YbeY from Gammaproteobacteria is an endoribonuclease involved in the maturation of ribosomal RNA. The site considered here comprised a set of strands bearing both charged and hydrophobic side chains, together with neighboring loops, one of them rich in proline and methionine.

Target sequence: MKPDALIPELELDIQYISENQQIPDTGQFQQWAQATLQVVSHNAVEPYQQTLQEKWQHLHQQLDDFTVFLSLRIVDETEGTELNETWRNKSGPTNVLSFPFDPAPGMEDMPLLGDIVICAPVVEAEAKQQRKLITAHWAHLLVHGVLHLLGFDHIDAEEAQVMETLEIQVLQDLGYDNPY

The starting design was a helical minibinder of 69 residues: SNPYEPTEEQREEAKKIVANPDEEKTEKHSYETLVRLWIAAMEMGPEDPKVREVIKMLTRLILRKRLLQ

Predicted complex (target, then binder):
Amino acid sequence: MKPDALIPELELDIQYISENQQIPDTGQFQQWAQATLQVVSHNAVEPYQQTLQEKWQHLHQQLDDFTVFLSLRIVDETEGTELNETWRNKSGPTNVLSFPFDPAPGMEDMPLLGDIVICAPVVEAEAKQQRKLITAHWAHLLVHGVLHLLGFDHIDAEEAQVMETLEIQVLQDLGYDNPY
Amino acid sequence: SNPYEPTEEQREEAKKIVANPDEEKTEKHSYETLVRLWIAAMEMGPEDPKVREVIKMLTRLILRKRLLQ
Repeated sequence: MKPDALIPELELDIQYISENQQIPDTGQFQQWAQATLQVVSHNAVEPYQQTLQEKWQHLHQQLDDFTVFLSLRIVDETEGTELNETWRNKSGPTNVLSFPFDPAPGMEDMPLLGDIVICAPVVEAEAKQQRKLITAHWAHLLVHGVLHLLGFDHIDAEEAQVMETLEIQVLQDLGYDNPY
Repeated sequence: SNPYEPTEEQREEAKKIVANPDEEKTEKHSYETLVRLWIAAMEMGPEDPKVREVIKMLTRLILRKRLLQ
């Protein structure tokens, strides 16, 4: 019998700024984000597993209500472009931007994961171009964004393999095909 | 030193917010003030359910303002 990992409750604050018509509802985003947290907390390889469990243990001791927070902002091309240029110094919109919370002194105990920004028209165009179900593409990008907030990256091949393996596991648990 | 140490006025404001929460009014504070109110609320004791709900509200408001500051 495997013991359950320590896992906080997740509160997802969603801002629907985009006027796009094919955006998942709040319940879908909540399900996808919570599933990501659960899979990572059970299945991440070291040192990610120990680091995350130490963070959860610390927050659990500080707060009676063991909840962590992230925001999701769903935007159109204009705001997506502004954010990508401002924060990444890159032209045009991208599908997802992730902004992990890096606490300043005095903010170390805040239960913040960070922010995710998804540009809805880019997601829709990519799903069409790649012949993917639009809901599956949304799920993948949200899972991808949450993994970045949890400290995963894909700068080199080893990190990319770790992150992609977790993405595939989360999506499979949710009933979606491997997106790679 | 902690750049977000609450003032005594902010500690009194946190008590008022706990007594009568108002998200729309509270949202008008700056990012820096919201962080100081959050710390002041934590000092009041998160074991109190009223304090805990205000801490959650402040947490959401701080998060929303991170990208906009």

All structures were computer models, and the effects on binding were predicted from their interfaces rather than measured. Each step was made on, and compared with, the best design so far, called the working design.

## Step 1: Tyr31 to Val

With Tyr31 changed to Val in helix 3, the binder was predicted to underperform the starting design, which was retained. The tyrosine had only grazed target Met107, and valine made no steady target contact. Packing also shifted at binder Trp38, Lys56, Thr59 and Arg60, so the cost may have been partly indirect.

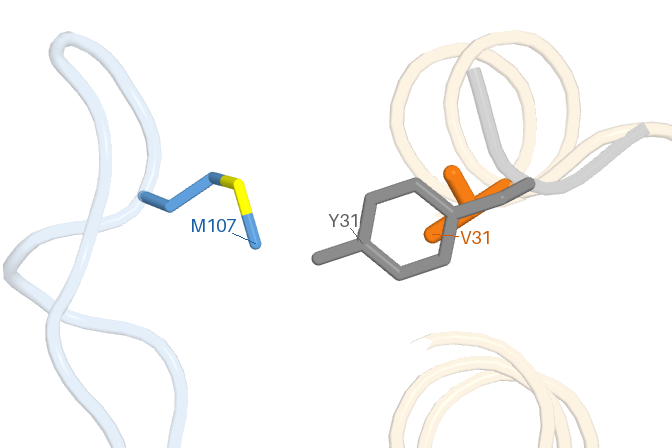
Tyr31 to Val near target Met107, with the old side chain in gray, the new one in orange and the target in blue. Dashes in these pictures mark polar contacts in a single prediction; the text follows the consensus of the predictions, so the two can differ.

## Step 2: Lys28 to Glu and Ile55 to Trp

In the modelled complex, Lys28 to Glu with Ile55 to Trp enhanced affinity, and both entered the working design. Position 28 in helix 2 made no steady target contact before or after. Nor had Ile55 in helix 4, but the larger tryptophan reached target Leu63, Phe69 and Pro111. Covering this hydrophobic patch was a plausible source of the gain, although neither substitution was tested alone.

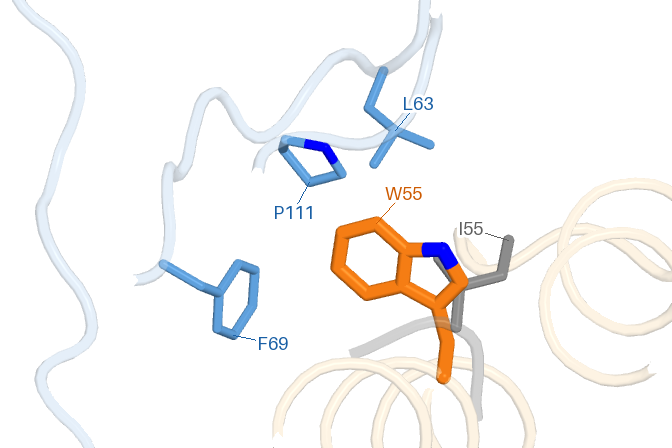
Ile55 to Trp with target Leu63, Phe69 and Pro111.

## Step 3: Lys56 to Asn

All told, the Lys56 to Asn variant was expected to bind about as well as the working design, and it was not adopted. Asparagine preserved the contact with target Phe69 but gave up a salt bridge to target Glu11, suggesting that this charge pair in helix 4 contributed little.

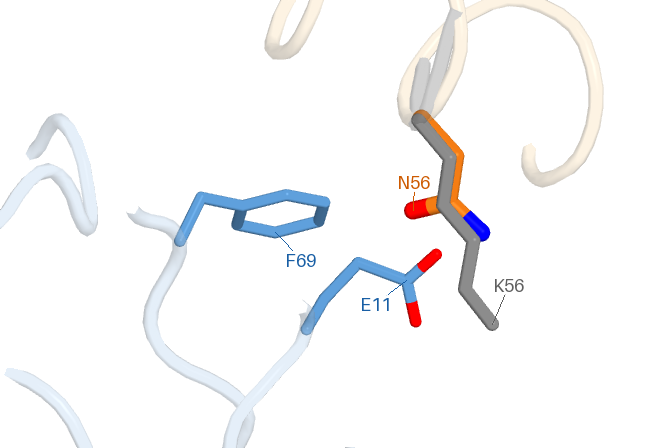
Lys56 to Asn beside target Glu11 and Phe69.

## Step 4: Pro46 to Trp

Predicted affinity decreased following Pro46 to Trp, so proline stayed. This binder loop residue had rested against target Leu63, and tryptophan extended the contact to target Asp64 and Asp65. Meanwhile, binder Lys56 gained a salt bridge to Asp65 and binder Arg52 lost its packing there. A bulky ring may have suited the acidic surface poorly, or the loop may have needed proline's rigidity.

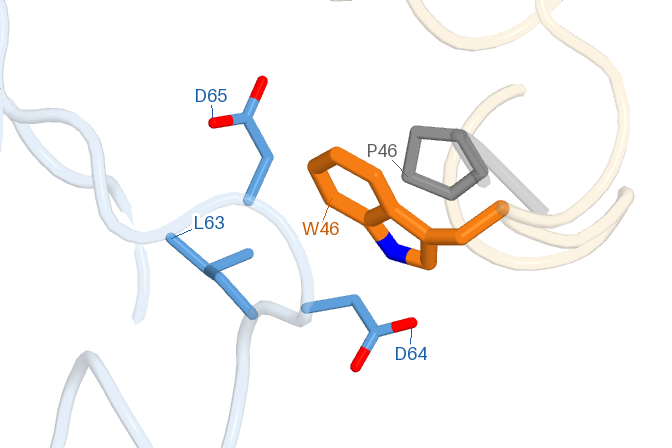
Pro46 to Trp with target Leu63, Asp64 and Asp65.

## Step 5: Thr59 to Phe and Arg66 to Leu

Placed together in helix 4, Thr59 to Phe and Arg66 to Leu appeared highly unfavorable to computed binding and were discarded. Phenylalanine kept threonine's contacts with target Phe69 and Leu112 and added Met110 and Pro111. Leucine still met target Phe101, but could not reproduce arginine's salt bridge to Asp115 or its hydrogen bonds to the backbone of Phe99 and Pro100. Losing that polar network was a likely cost, though crowding by the new ring could not be excluded.

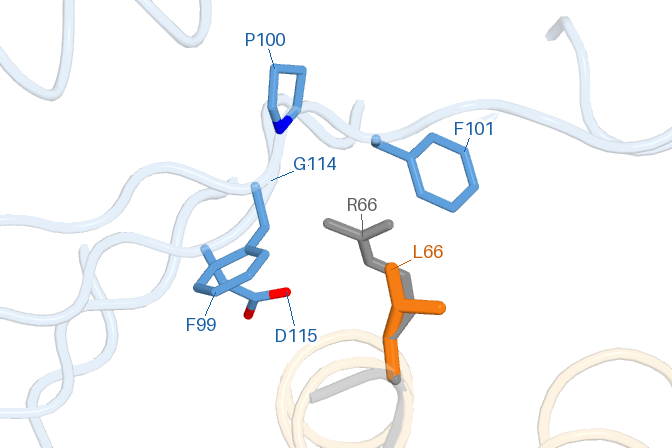
Arg66 to Leu with target Phe99, Pro100, Phe101 and Asp115.

## Step 6: Asn2 to Val and Arg64 to Lys

When the binder carried Asn2 to Val and Arg64 to Lys, its predicted affinity fell sharply, and neither was kept. Position 2, near the binder's amino terminus, merely traded a faint contact with target Gly106 for one with Pro105. In helix 4, Arg64 had formed a salt bridge with target Asp13 and lain against Gln15, whereas lysine scarcely reached either. Conserving the charge had not conserved the interaction.

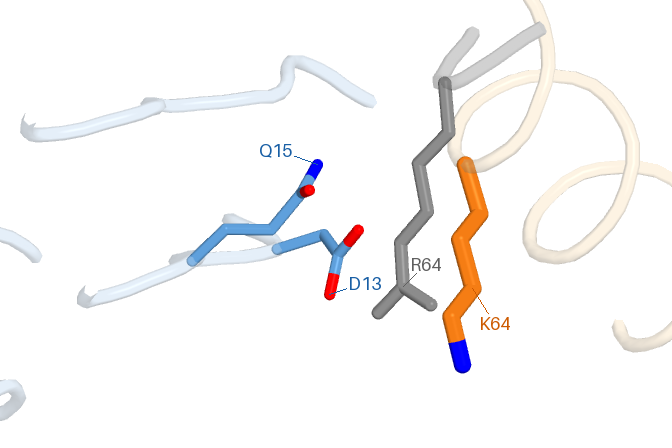
Arg64 to Lys beside target Asp13 and Gln15.

## Step 7: Tyr4 to Ile and Lys56 to Arg

With Tyr4 to Ile and Lys56 to Arg included, the binder was predicted to track the working design closely, so neither was adopted. In the binder's opening loop, isoleucine met target Met107 as tyrosine had. Arginine retained lysine's contacts with target Glu11 and Phe69 and added a salt bridge to Asp65, with no evident net benefit.

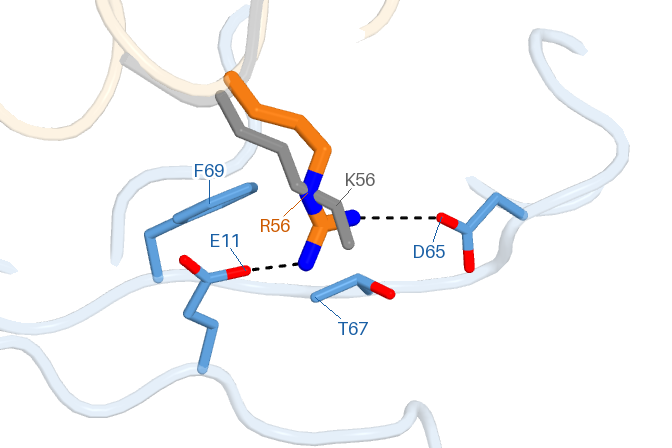
Lys56 to Arg with target Glu11, Asp65, Thr67 and Phe69.

## Step 8: Tyr4 to Ile and Leu67 to Phe

Combining Tyr4 to Ile with Leu67 to Phe greatly reduced modelled affinity, and the pair was dropped. Ile4 now contacted target Gly106 instead of Met107. Leu67, just beyond helix 4, had lain against target Arg73, Phe99 and Val117; phenylalanine lost Arg73 and added Leu83 and Asp115. Since Ile4 had been tolerated in step 7, the likelier cause was a poor fit of the larger, rigid ring.

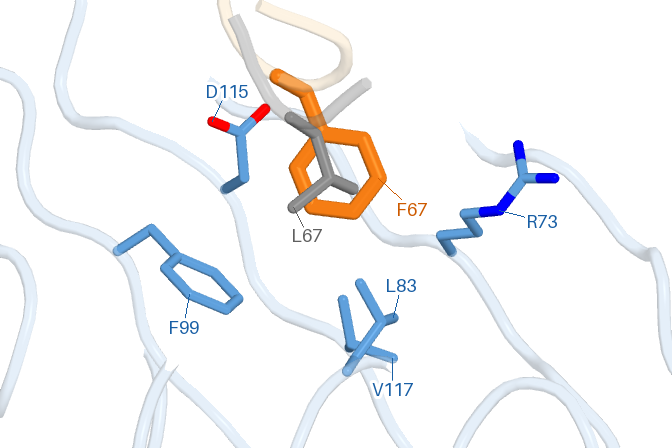
Leu67 to Phe among target Arg73, Leu83, Phe99, Asp115 and Val117.

## Step 9: Leu63 to Gly

Overall, changing the binder's Leu63 to Gly gave stronger predicted binding, and the substitution was carried forward. From helix 4, leucine had contacted target Phe69, Leu70, Ser71, Leu112 and Gly114, whereas glycine only brushed Ser71, Leu112 and Asp115. These contacts did not explain the gain, particularly as glycine usually destabilizes helices. Removing bulk may have let the binder settle differently, since contacts were both gained and lost elsewhere.

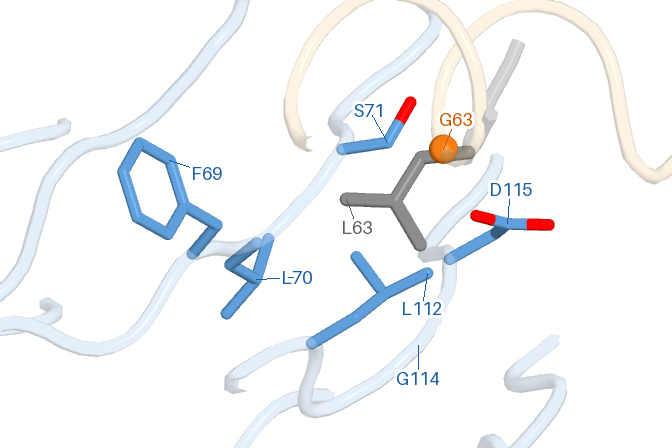
Binder Leu63 to Gly with target Phe69, Leu70, Ser71, Leu112, Gly114 and Asp115.

## Step 10: Arg64 to Tyr and Leu67 to Arg

Computed affinity decreased steeply following Arg64 to Tyr and Leu67 to Arg, and both were rejected. Tyrosine lost the hold on target Asp13 and Gln15. Arg67 formed a salt bridge with target Asp115 and a backbone hydrogen bond with Trp87, but brought its positive charge close to target Arg73. The binder also shifted on the target. The lost bridge, charge repulsion or both may have been responsible.

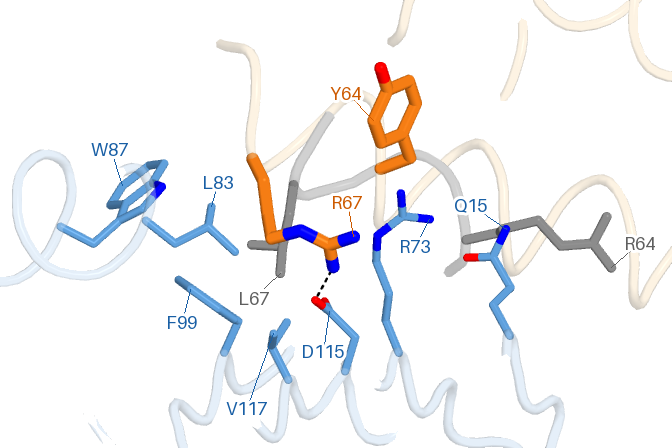
Arg64 to Tyr and Leu67 to Arg with target Gln15, Arg73, Trp87, Phe99 and Asp115.

## Step 11: Arg60 to Lys and Leu67 to Trp

Arg60 to Lys with Leu67 to Trp seemed very unfavorable to predicted binding, and the working design stood. In helix 4, Arg60 had paired with target Glu11 and contacted Phe69, while Leu67 had met target Trp87, Phe99 and Asp115. The variant could not be placed reliably on the target, leaving no new contacts to interpret.

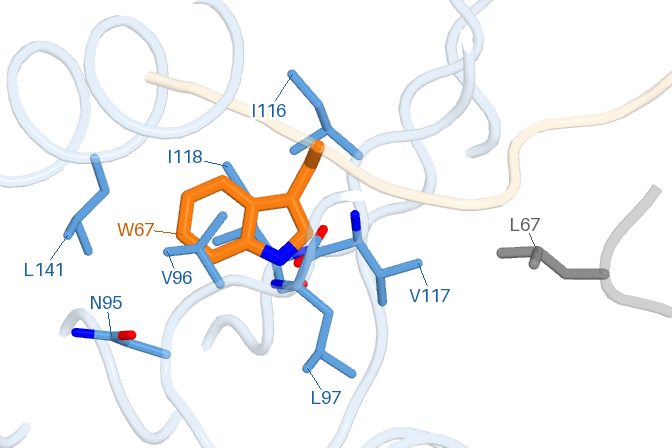
Leu67 to Trp, overlaid on the working design's pose, with nearby target residues including Leu97, Ile116 and Val117.

## Step 12: Asn2 to Ser and Trp38 to Ser

Once the binder carried Asn2 to Ser and Trp38 to Ser, its expected affinity fell greatly, so neither was retained. Position 2 remained at the fringe of the interface. Trp38 in helix 3 had covered target Asp109 and Met110, but serine only skimmed Met110. Loss of the broad indole surface probably mattered more, and binder Arg60 also lost its bridge to target Glu11.

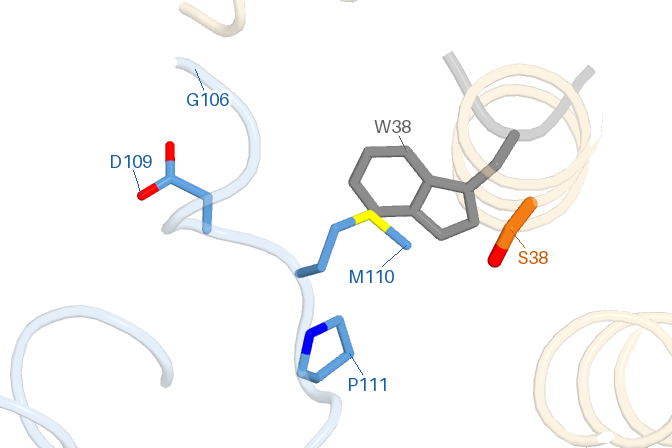
Trp38 to Ser with target Gly106, Asp109, Met110 and Pro111.

## Step 13: Ile39 to His and Ile62 to Glu

With Ile39 to His and Ile62 to Glu, the binder was predicted to underperform the working design by a wide margin, and both isoleucines stayed. In helix 3, histidine turned a slight contact with target Gly106 into a hydrogen bond to its backbone. In helix 4, glutamate lay against target Met110 as isoleucine had. Pressing a carboxylate against a nonpolar side chain probably carried a desolvation cost, though the substitutions were not separated.

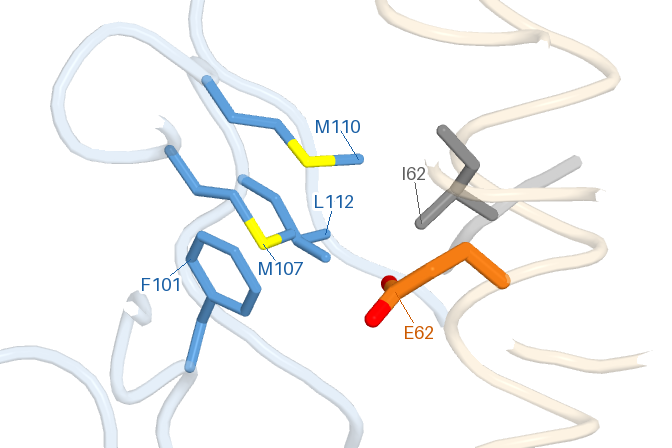
Ile62 to Glu among target Phe101, Met107, Met110 and Leu112.

## Step 14: Arg64 to Lys

On its own, Arg64 to Lys strongly reduced affinity in the modelled complex and was set aside. Lysine kept contact with target Gln15 but lost the salt bridge to Asp13. This substitution could therefore have accounted for the result of step 6, and arginine's longer reach and forked guanidinium group appeared important.

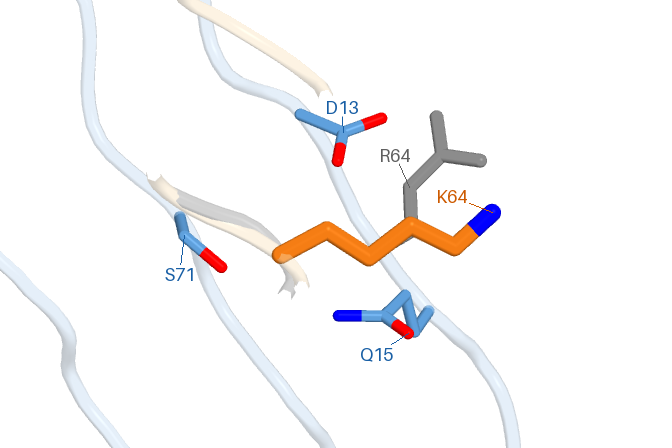
Arg64 to Lys with target Asp13, Gln15 and Ser71.

## Step 15: Gln10 to Asp and Thr59 to Ile

Taken together, Gln10 to Asp and Thr59 to Ile were predicted to strengthen binding, and both joined the working design. Position 10 in helix 1 had no steady target contact in either form. Isoleucine kept threonine's contacts with target Phe69 and Pro111 and added Met110 and Leu112. Replacing a hydroxyl with hydrocarbon plausibly suited this nonpolar patch, although its effect was not isolated. Phenylalanine had reached the same residues in step 5, but alongside the loss of binder Arg66.

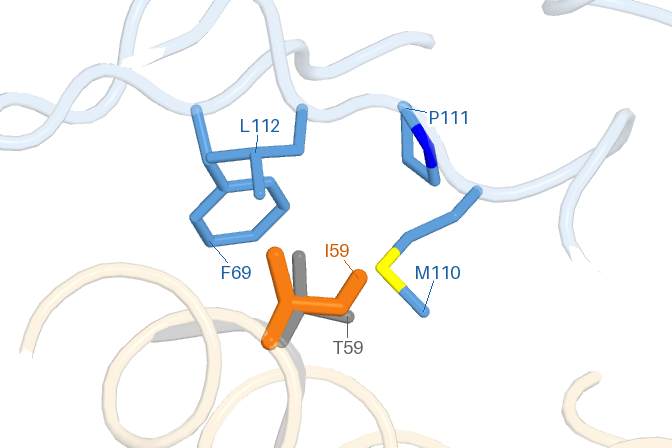
Thr59 to Ile with target Phe69, Met110, Pro111 and Leu112.

## Step 16: Arg64 to Asn and Gln69 to Tyr

Relative to the working design, predicted affinity dropped sharply after Arg64 to Asn and Gln69 to Tyr, and neither was kept. The short, neutral asparagine lost the bridge to target Asp13 and only grazed Gln15 and Ser71. At the binder's carboxyl terminus, where glutamine had made no steady contact, tyrosine lightly touched target Trp87. The missing salt bridge was again the likelier cause.

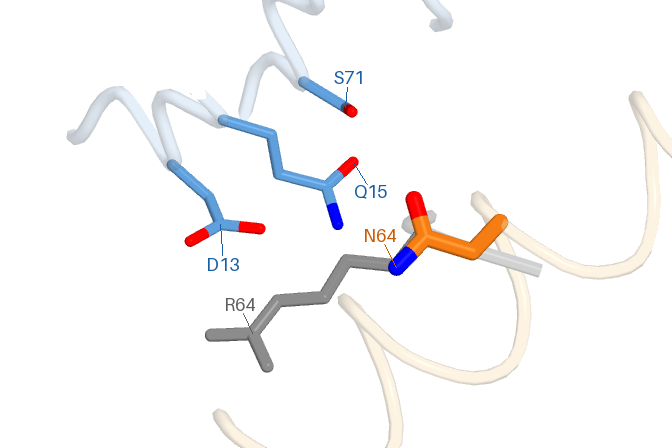
Arg64 to Asn with target Asp13, Gln15 and Ser71.

## The resulting design

The best design combined Gln10 to Asp, Lys28 to Glu, Ile55 to Trp, Thr59 to Ile and Leu63 to Gly. Its interface was modelled with confidence, and it was predicted to bind far better than the starting design.

Final sequence: SNPYEPTEEDREEAKKIVANPDEEKTEEHSYETLVRLWIAAMEMGPEDPKVREVWKMLIRLIGRKRLLQ

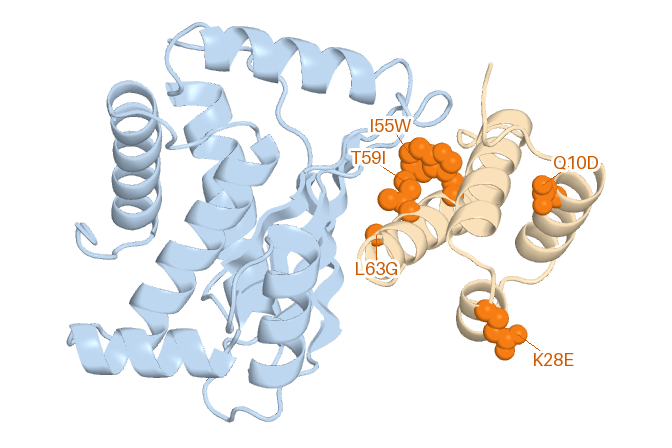
The final complex, with the target in pale blue, the binder in pale orange and the substituted side chains as orange spheres.

The predictions favored a binder with a hydrophobic center facing target Phe69 and the loop from Met107 to Leu112. This meant large aromatic side chains at binder positions 38 and 55, branched aliphatic ones at 59 and 62, and glycine rather than leucine at 63. Around it, binder Arg60, Arg64 and Arg66 paired with target Glu11, Asp13 and Asp115, respectively. The case for Arg64 was firmest, as even lysine fell far short, whereas position 56 tolerated both asparagine and arginine.

The predictions also favored keeping binder Tyr31, Pro46 and Leu67. On the less certain evidence of paired substitutions, they argued against a small residue at 38, an acid at 62, a nonpolar residue at 66, and an aromatic or positively charged one at 67.